Researcher: A phenylalanine stands out from one helix of our target, the IIA subunit of a lactose/cellobiose PTS transporter from Bacillota. The binder is a 74-residue minibinder.

Target sequence: MNIHENAFSIILHSGNARSKTMQALQSAREQQFSEADNLLEEAEKEINVAHKVQTEMIQSNARGEEINLSILLIHAQDHLMTAMLAIDLAKEILLLHKDKVQK

Starting binder: QPLSPRTRRIIRRLPREERREARRAAERLLREAEARGDARASDAYRTVLAVIAAADATGGNPDPLDPDPDRYGP

Co-folded model of the target and the binder:
């Protein structure tokens, strides 16, 4: 197990998720709601990858494999949490855009 | 955008031994991303390596204009 590989993977997938989330919001502003929905689904898939990497690392440590925490890993966790929040908020913003058009 | 400015700052400030380990990890991840044709991942890991290389050139040695950077530490 390599803690730095896991941290970089979490950072990459969390960053991909955030990028797709911002693209979804742009699509929503342009009333491209099917594309916005697809981009949010892709963002969720990226988050699931990052979360699985983190979960597997934590479970390996709990089984007795020693892992030294690092500031890079802590930073990776920040990326994951903020990307998850961005997705949650973007879903609400998308609903607001859809409601405006319907009305 | 391959890496956020915050991620770049974190990488630059890693202790020297941890930067070496991070470099080896980024090199492995770059090889894997290139092998699968993942241009976005490849660009991100190249950026990690560039940030580490820049930090090694400047951050691995004491700043000669700051004669005792450790005087204010624990």
């Amino acid at each position: 197990m390599n803690i730095h590989e896991n941290a970089f993977s979490i950072i990459l997938h969390s960053g991909n998720a955030r990028s797709k989330t911002m693209q979804a919001l742009q699509s929503a502003r342009e009333q491209q709601f099917s594309e916005a929905d697809n981009l949010l689904e892709e963002a969720e898939k990226e988050i699931n990858v990052a979360h699985k990497v983190q979960t597997e690392m934590i479970q390996s440590n709990a089984r007795g494999e020693e892992i030294n925490l690092s500031i890079l890993l802590i930073h990776a966790q920040d990326h994951l949490m903020t990307a998850m929040l961005a997705i949650d908020l973007a879903k609400e913003i998308l609903l607001l855009h859809k409601d405006k058009v319907q009305k | 955008q391959p890496l956020s400015p915050r991620t770049r700052r974190i990488i630059r400030r890693l202790p020297r031994e941890e930067r070496r380990e991070a470099r080896r990890a980024a090199e492995r991840l770059l090889r894997e991303a290139e092998a699968r044709g993942d241009a976005r991942a490849s660009d991100a890991y190249r950026t990690v390596l560039a940030v580490i290389a820049a930090a090694d050139a400047t951050g691995g040695n004491p700043d000669p204009l700051d004669p005792d950077p450790d005087r204010y530490g624990p």

How do they meet?

Modeller: That phenylalanine, Phe8, lies against the binder's second and third helices. The second also reaches the target's His4 and Glu5, and the third its Leu12. The binder's first helix meets the target's Ile11, Ile71, Leu72, His75 and His79. Every structure here is computed, as is every verdict on binding; nothing is measured. Each step is compared with the template, the best design so far.

Researcher: What does I11T+A41S do, in the binder's first and third helices?

Modeller: It is expected to hurt badly. The binder's Ile11 only grazes the target's Phe8 and Leu72, and its Ala41 grazes Leu12. With both turned polar, no reliable complex emerges. The hydroxyls may suit these greasy surroundings poorly, but neither change can be blamed individually.

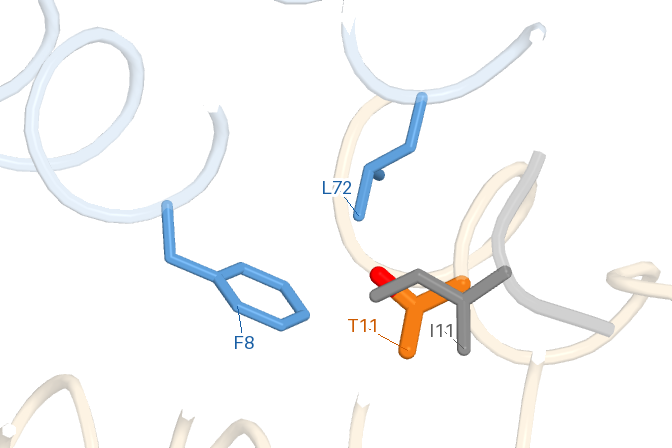
I11T near the target's Phe8 and Leu72, with the old side chain gray, the new one orange and target residues blue. Here and below, any dashes link polar atoms that lie close in one sampled model; the text counts only contacts that most of the models share.

Researcher: And I10F+A41E, in the same helices?

Modeller: That comes out behind in the prediction. The binder's Ile10 rests against the target's Ile71, Leu72 and His75, whereas the variant has no dependable placement. A ring might crowd that patch, or a charge might be unwelcome beside the target's Leu12.

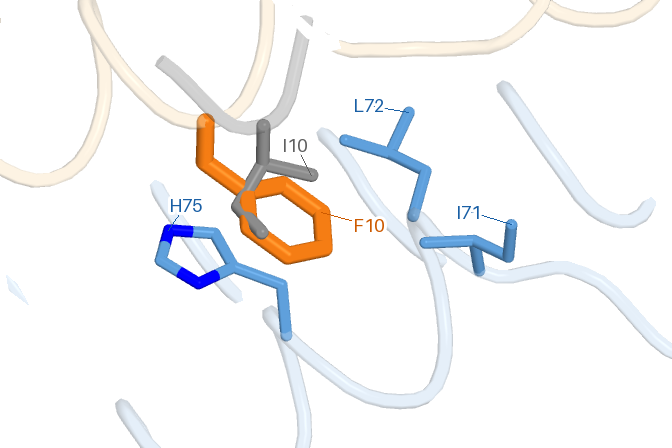
I10F with the target's Ile71, Leu72 and His75.

Researcher: What about L14Y, in the loop after the first helix?

Modeller: It falls far behind in the prediction. The binder's Leu14 merely brushes the target's Leu72, yet with tyrosine the binding position becomes uncertain. So light a contact doesn't explain the loss; the leucine may help shape the binder itself.

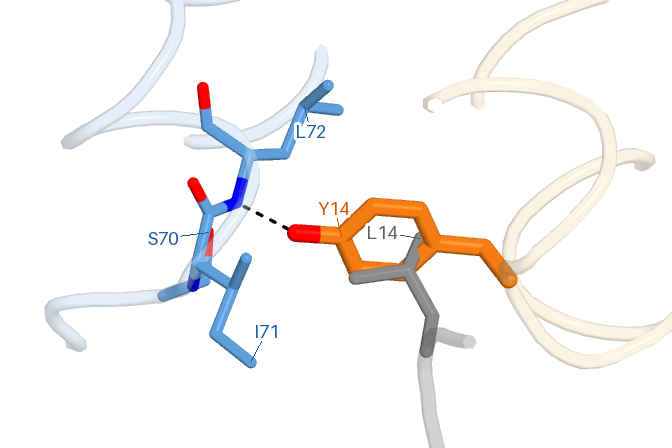
L14Y with the target's Ser70, Ile71 and Leu72.

Researcher: How does R6S+L29A fare, in the first and second helices?

Modeller: Predicted binding is about unchanged. The binder's Arg6 lies against the target's His75, while serine only skims His75 and His79. Its Leu29 covers the target's Glu5 and Phe8, while alanine just reaches Glu5. The binder's Glu21 also leaves His4, and its Glu32 ends up near the like-charged Glu5. Those losses seem affordable, but the template stays.

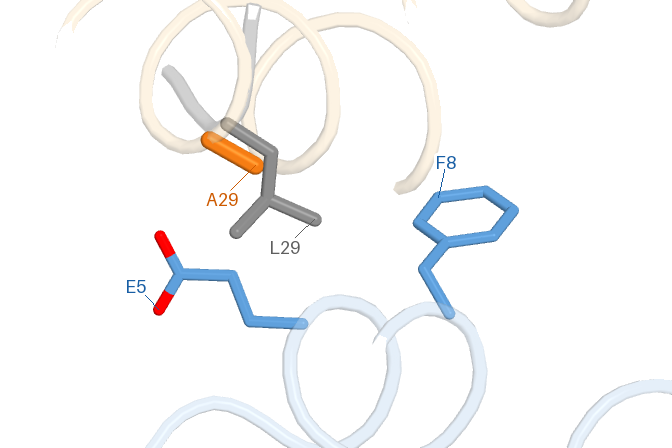
L29A with the target's Glu5 and Phe8.

Researcher: What happens with I10V, in the first helix?

Modeller: This change is expected to help, and it enters the template. Valine, one carbon shorter, keeps the target's His75 but lets go of Ile71 and Leu72. The binder's Leu14 and Pro15 now settle against Ile71 and its Glu18 against Ser70, although its Ala22 loses His4. A smaller hydrophobic side chain perhaps lets the neighboring loop come closer.

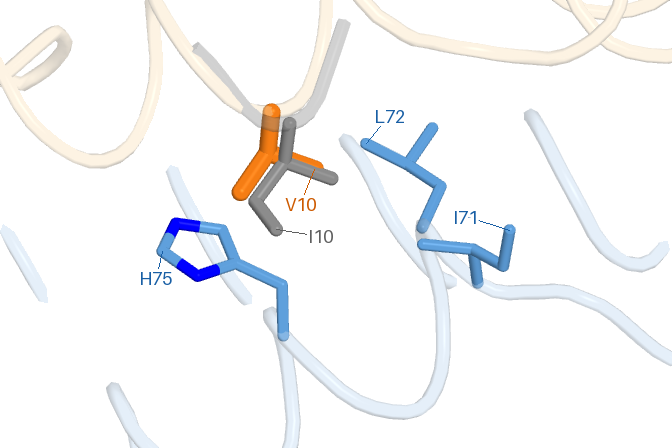
I10V with the target's Ile71, Leu72 and His75.

Researcher: And P2R+L14F, both in loops?

Modeller: The pair is expected to hurt a great deal. The binder's Pro2 has no lasting target contact, its Leu14 leans on the target's Ile71, and the variant cannot be placed with confidence. This resembles the result with tyrosine at 14, though losing the rigid proline could contribute too.

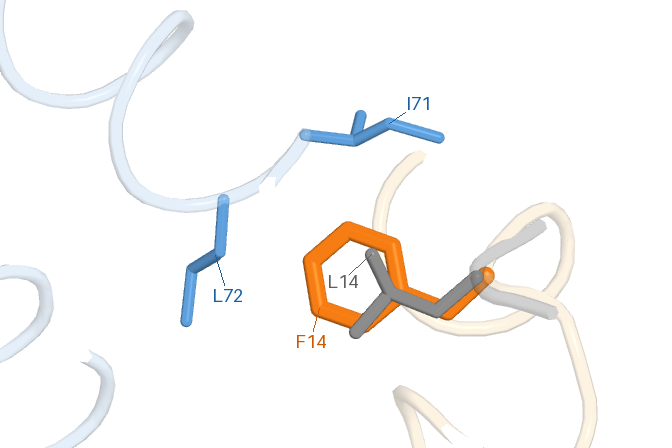
L14F laid onto the earlier design's pose, with the target's Ile71 and Leu72.

Researcher: What does Y45R do, in the third helix?

Modeller: It comes out far behind in the prediction. In the template, the binder's Tyr45 sits against the target's Leu12; with arginine there is no convincing complex. A flexible, charged side chain is probably a poor substitute for a ring on this nonpolar surface.

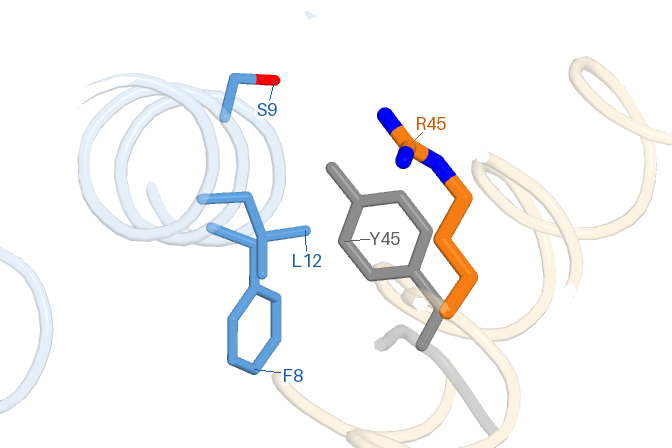
Y45R with the target's Phe8, Ser9 and Leu12.

Researcher: And V48W, a turn further along?

Modeller: That is expected to hurt. The binder's Val48 touches the target's Phe8, and tryptophan extends to the target's Ile11 and Leu12 as well. However, the binder's Thr7 loses its contact with that Ile11. The large ring may displace a useful neighbor, so reaching more of the target need not be a gain.

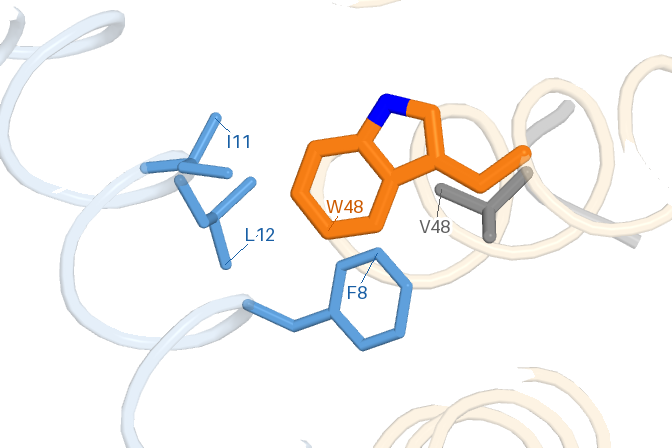
V48W with the target's Phe8, Ile11 and Leu12.

Researcher: How about L29H, in the second helix?

Modeller: The prediction puts it far behind. The binder's Leu29 lies across the target's Glu5 and Phe8, and histidine leaves the docking unresolved. Since alanine was tolerated here alongside R6S, the trouble is more likely the rigid polar ring than the missing leucine.

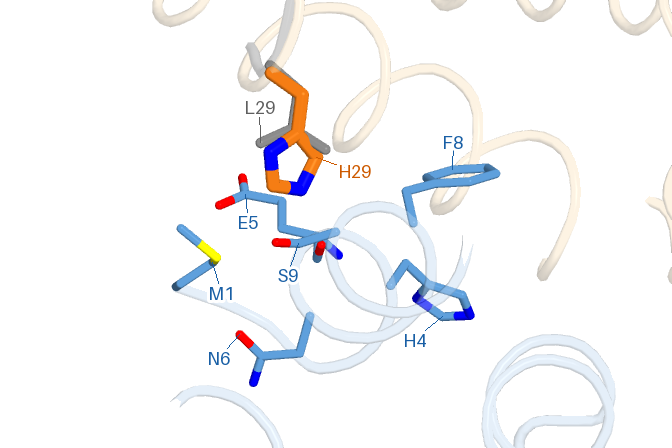
L29H laid onto the earlier design's pose, with target residues including His4, Glu5, Phe8 and Ser9.

Researcher: What about L14G, in the loop?

Modeller: It is expected to hurt severely. Glycine removes the side chain that rests on the target's Ile71 and loosens the backbone, and no trustworthy arrangement remains. With the aromatic variants also behind, the binder's position 14 seems to need something of leucine's size and shape.

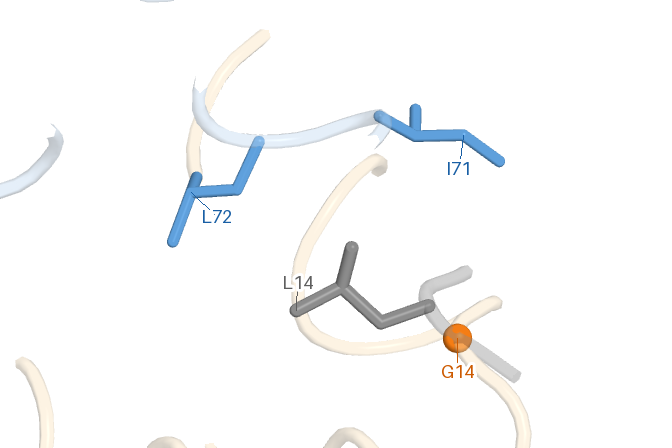
L14G with the target's Ile71 and Leu72.

Researcher: And T7K, in the first helix?

Modeller: This lands far behind in the prediction. The binder's Thr7 nestles against the target's Ile11 and His75 and hydrogen-bonds to His75 and His79. With lysine, the binder finds no reliable seat. Threonine offers a methyl and a hydroxyl close to the backbone, a combination that a long, charged chain presumably cannot reproduce.

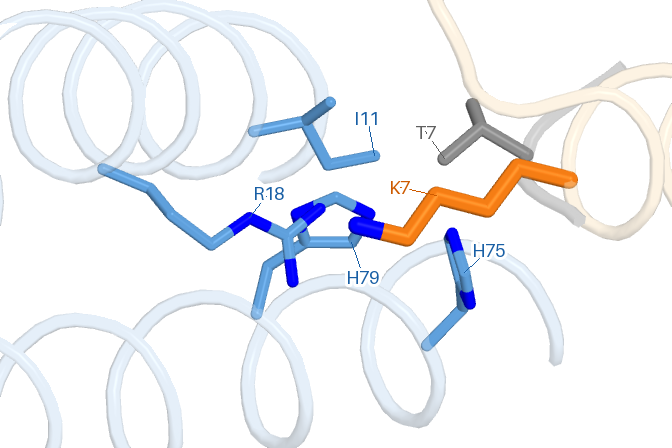
T7K laid onto the earlier design's pose, with the target's Ile11, Arg18, His75 and His79.

Researcher: What comes of R40N+V48I, both in the third helix?

Modeller: The pair comes out ahead in the prediction and is carried forward. The binder's Arg40 sits near the target's Lys20, positive beside positive; asparagine removes that pairing and hydrogen-bonds to the target's Asn16. Ile48 keeps the contact valine made with Phe8. The binder's Ala22 regains His4 and its Tyr45 regains Phe8, while the contacts gained with I10V at Ile71 and Ser70 lapse. Relieved repulsion and snugger packing are both plausible, and this step cannot separate them.

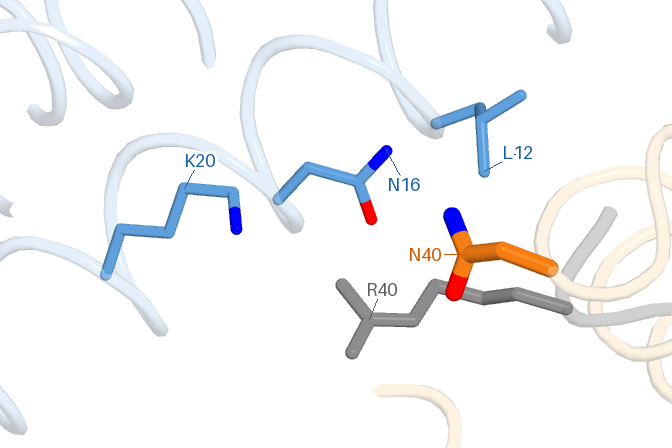
R40N with the target's Leu12, Asn16 and Lys20.

Researcher: And R28K, in the second helix?

Modeller: It comes out level in the prediction, so the template keeps arginine. Both side chains lie along the target's Glu5 and form a salt bridge with it. Either positive group appears to serve.

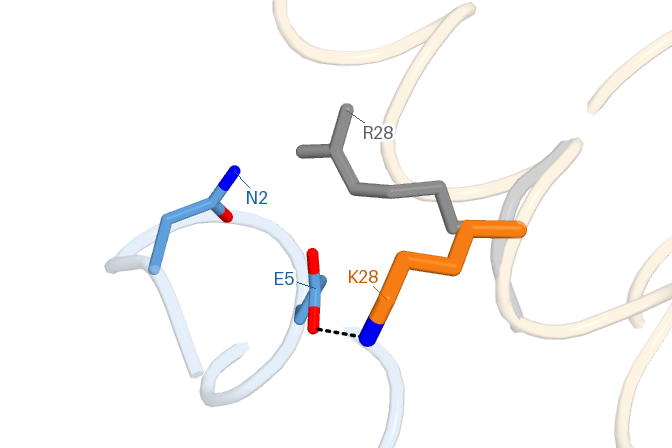
R28K with the target's Asn2 and Glu5.

Researcher: What does N40Y do, in the third helix?

Modeller: It is expected to hurt. Tyrosine rests against the target's Leu12 and Asn16, but gives up the hydrogen bond from the binder's Asn40 to Asn16. A small polar partner seems to suit that amide better than extra aromatic surface does.

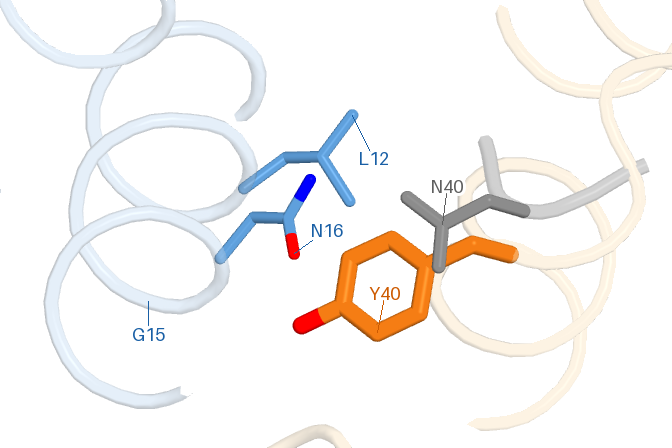
N40Y with the target's Leu12, Gly15 and Asn16.

Researcher: How does R6S+A25H fare, in the first and second helices?

Modeller: It ends up far behind in the prediction. The binder's Ala25 fits against the target's His4, Glu5 and Phe8. Histidine keeps the first two and hydrogen-bonds to Asn2 and Glu5, but loses Phe8. The binder's Tyr45 loses Phe8 too, and its Arg28 no longer lies along Glu5. Ser6 again only skims the target's His75 and His79, while the binder's Thr7 gains a backbone hydrogen bond to His75. R6S appeared in a neutral step, so suspicion falls on the histidine, without proof.

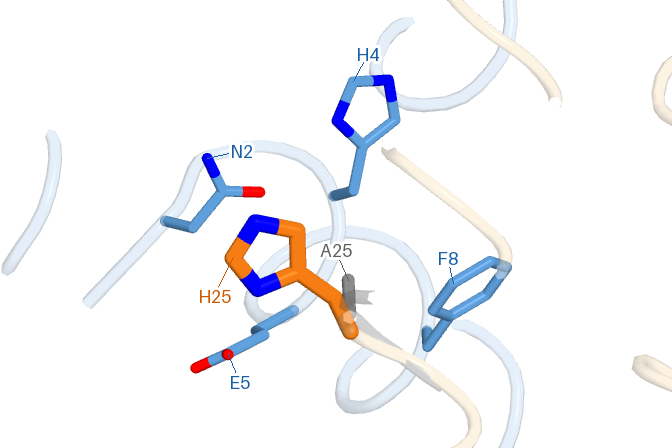
A25H with the target's Asn2, His4, Glu5 and Phe8.

Researcher: And Q1G, at the binder's amino terminus?

Modeller: That change is expected to hurt. The binder's Gln1 makes only a glancing contact with the target's Ser19, and glycine makes no persistent one. The contacts offer little explanation here.

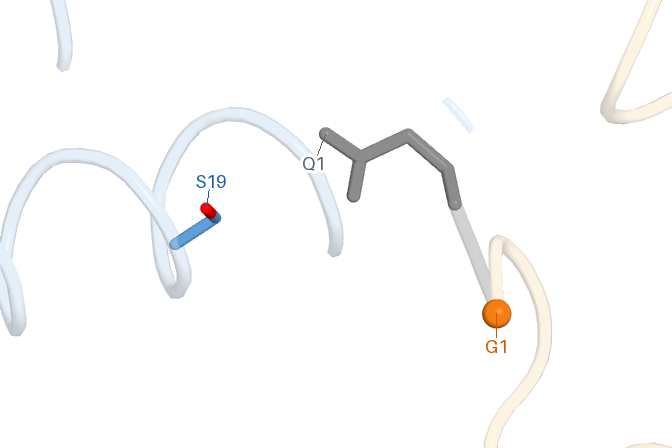
Q1G with the target's Ser19.

Researcher: What about Y45L, in the third helix?

Modeller: Leucine comes out behind in the prediction. The binder's Tyr45 now spans the target's Phe8 and Leu12, whereas leucine reaches only Leu12. The hydrogen bond from the binder's Asn40 to Asn16 also disappears. Together with the arginine result, this suggests that nonpolar character counts here and that the ring's shape adds something more.

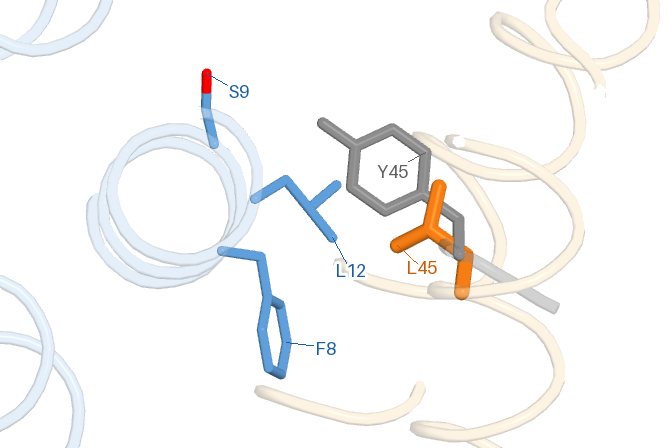
Y45L with the target's Phe8, Ser9 and Leu12.

Researcher: And A25R, in the second helix?

Modeller: It is expected to hurt heavily. Arginine forms a salt bridge with the target's Glu5 and touches Asn2 and His4, but loses alanine's contact with Phe8, and the binder's Tyr45 comes off Phe8 as well. The histidine variant shows the same pattern. A large side chain at 25 probably props the binder away from the ring, at a cost that new polar bonds don't repay.

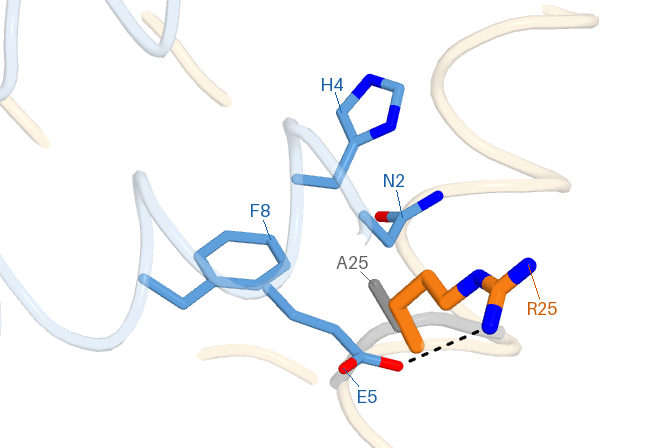
A25R with the target's Asn2, His4, Glu5 and Phe8.

Researcher: What does A44V do, in the third helix?

Modeller: It comes out ahead in the prediction and joins the template. The binder's Ala44 hardly reaches the target's Leu12, while valine sits firmly against it, and the binder's Ala41 now does too. The added methyl groups likely fill spare room beside the leucine.

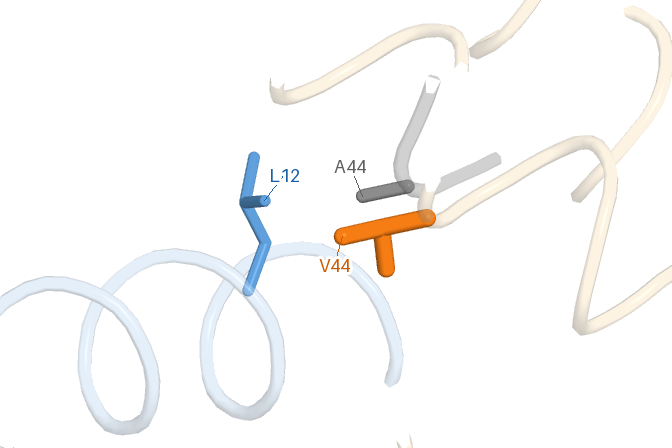
A44V with the target's Leu12.

Researcher: Which design is best overall?

Modeller: The one carrying I10V+R40N+A44V+V48I. It comes out far ahead of the start in the prediction, with a confidently modelled interface.

Final binder: QPLSPRTRRVIRRLPREERREARRAAERLLREAEARGDANASDVYRTILAVIAAADATGGNPDPLDPDPDRYGP

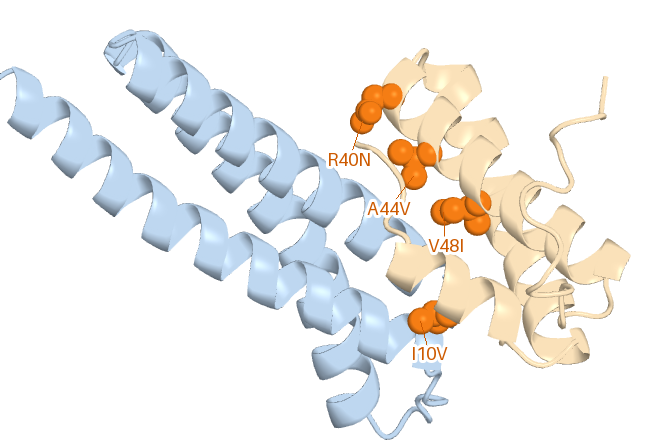
The whole final complex, with the target pale blue, the binder pale orange and side chains that differ from the start as orange spheres.

Researcher: So what does this target want from a binder?

Modeller: The predictions favor a close nonpolar fit around the target's Phe8 and Leu12. The binder's Ile11, Ala22, Ala25, Ala26, Leu29 and Ile48 surround Phe8, its Ala41 and Val44 cover Leu12, and its aromatic Tyr45 bridges the two. Position 25 does best small, while 44 benefits from modest extra bulk.

At the target's histidine pair, they favor a compact Thr7 hydrogen-bonding to His75 and His79. Beside it belongs the small hydrophobic Val10, which in the final model touches Ile71, Leu72 and His75, with leucine kept in the loop at 14. Around the edge, the binder's Glu18 hydrogen-bonds to His4 and Ser70, arginine or lysine at 28 pairs with Glu5, and a neutral Asn40 meets Asn16 without setting a positive charge beside Lys20.

They disfavor long charged side chains at binder positions 7, 25 and 45, histidine at 29, large rings at 14, 40 and 48, and glycine at 1 or 14. Above all, they argue against gaining polar bonds at the rim by giving up the fit around Phe8.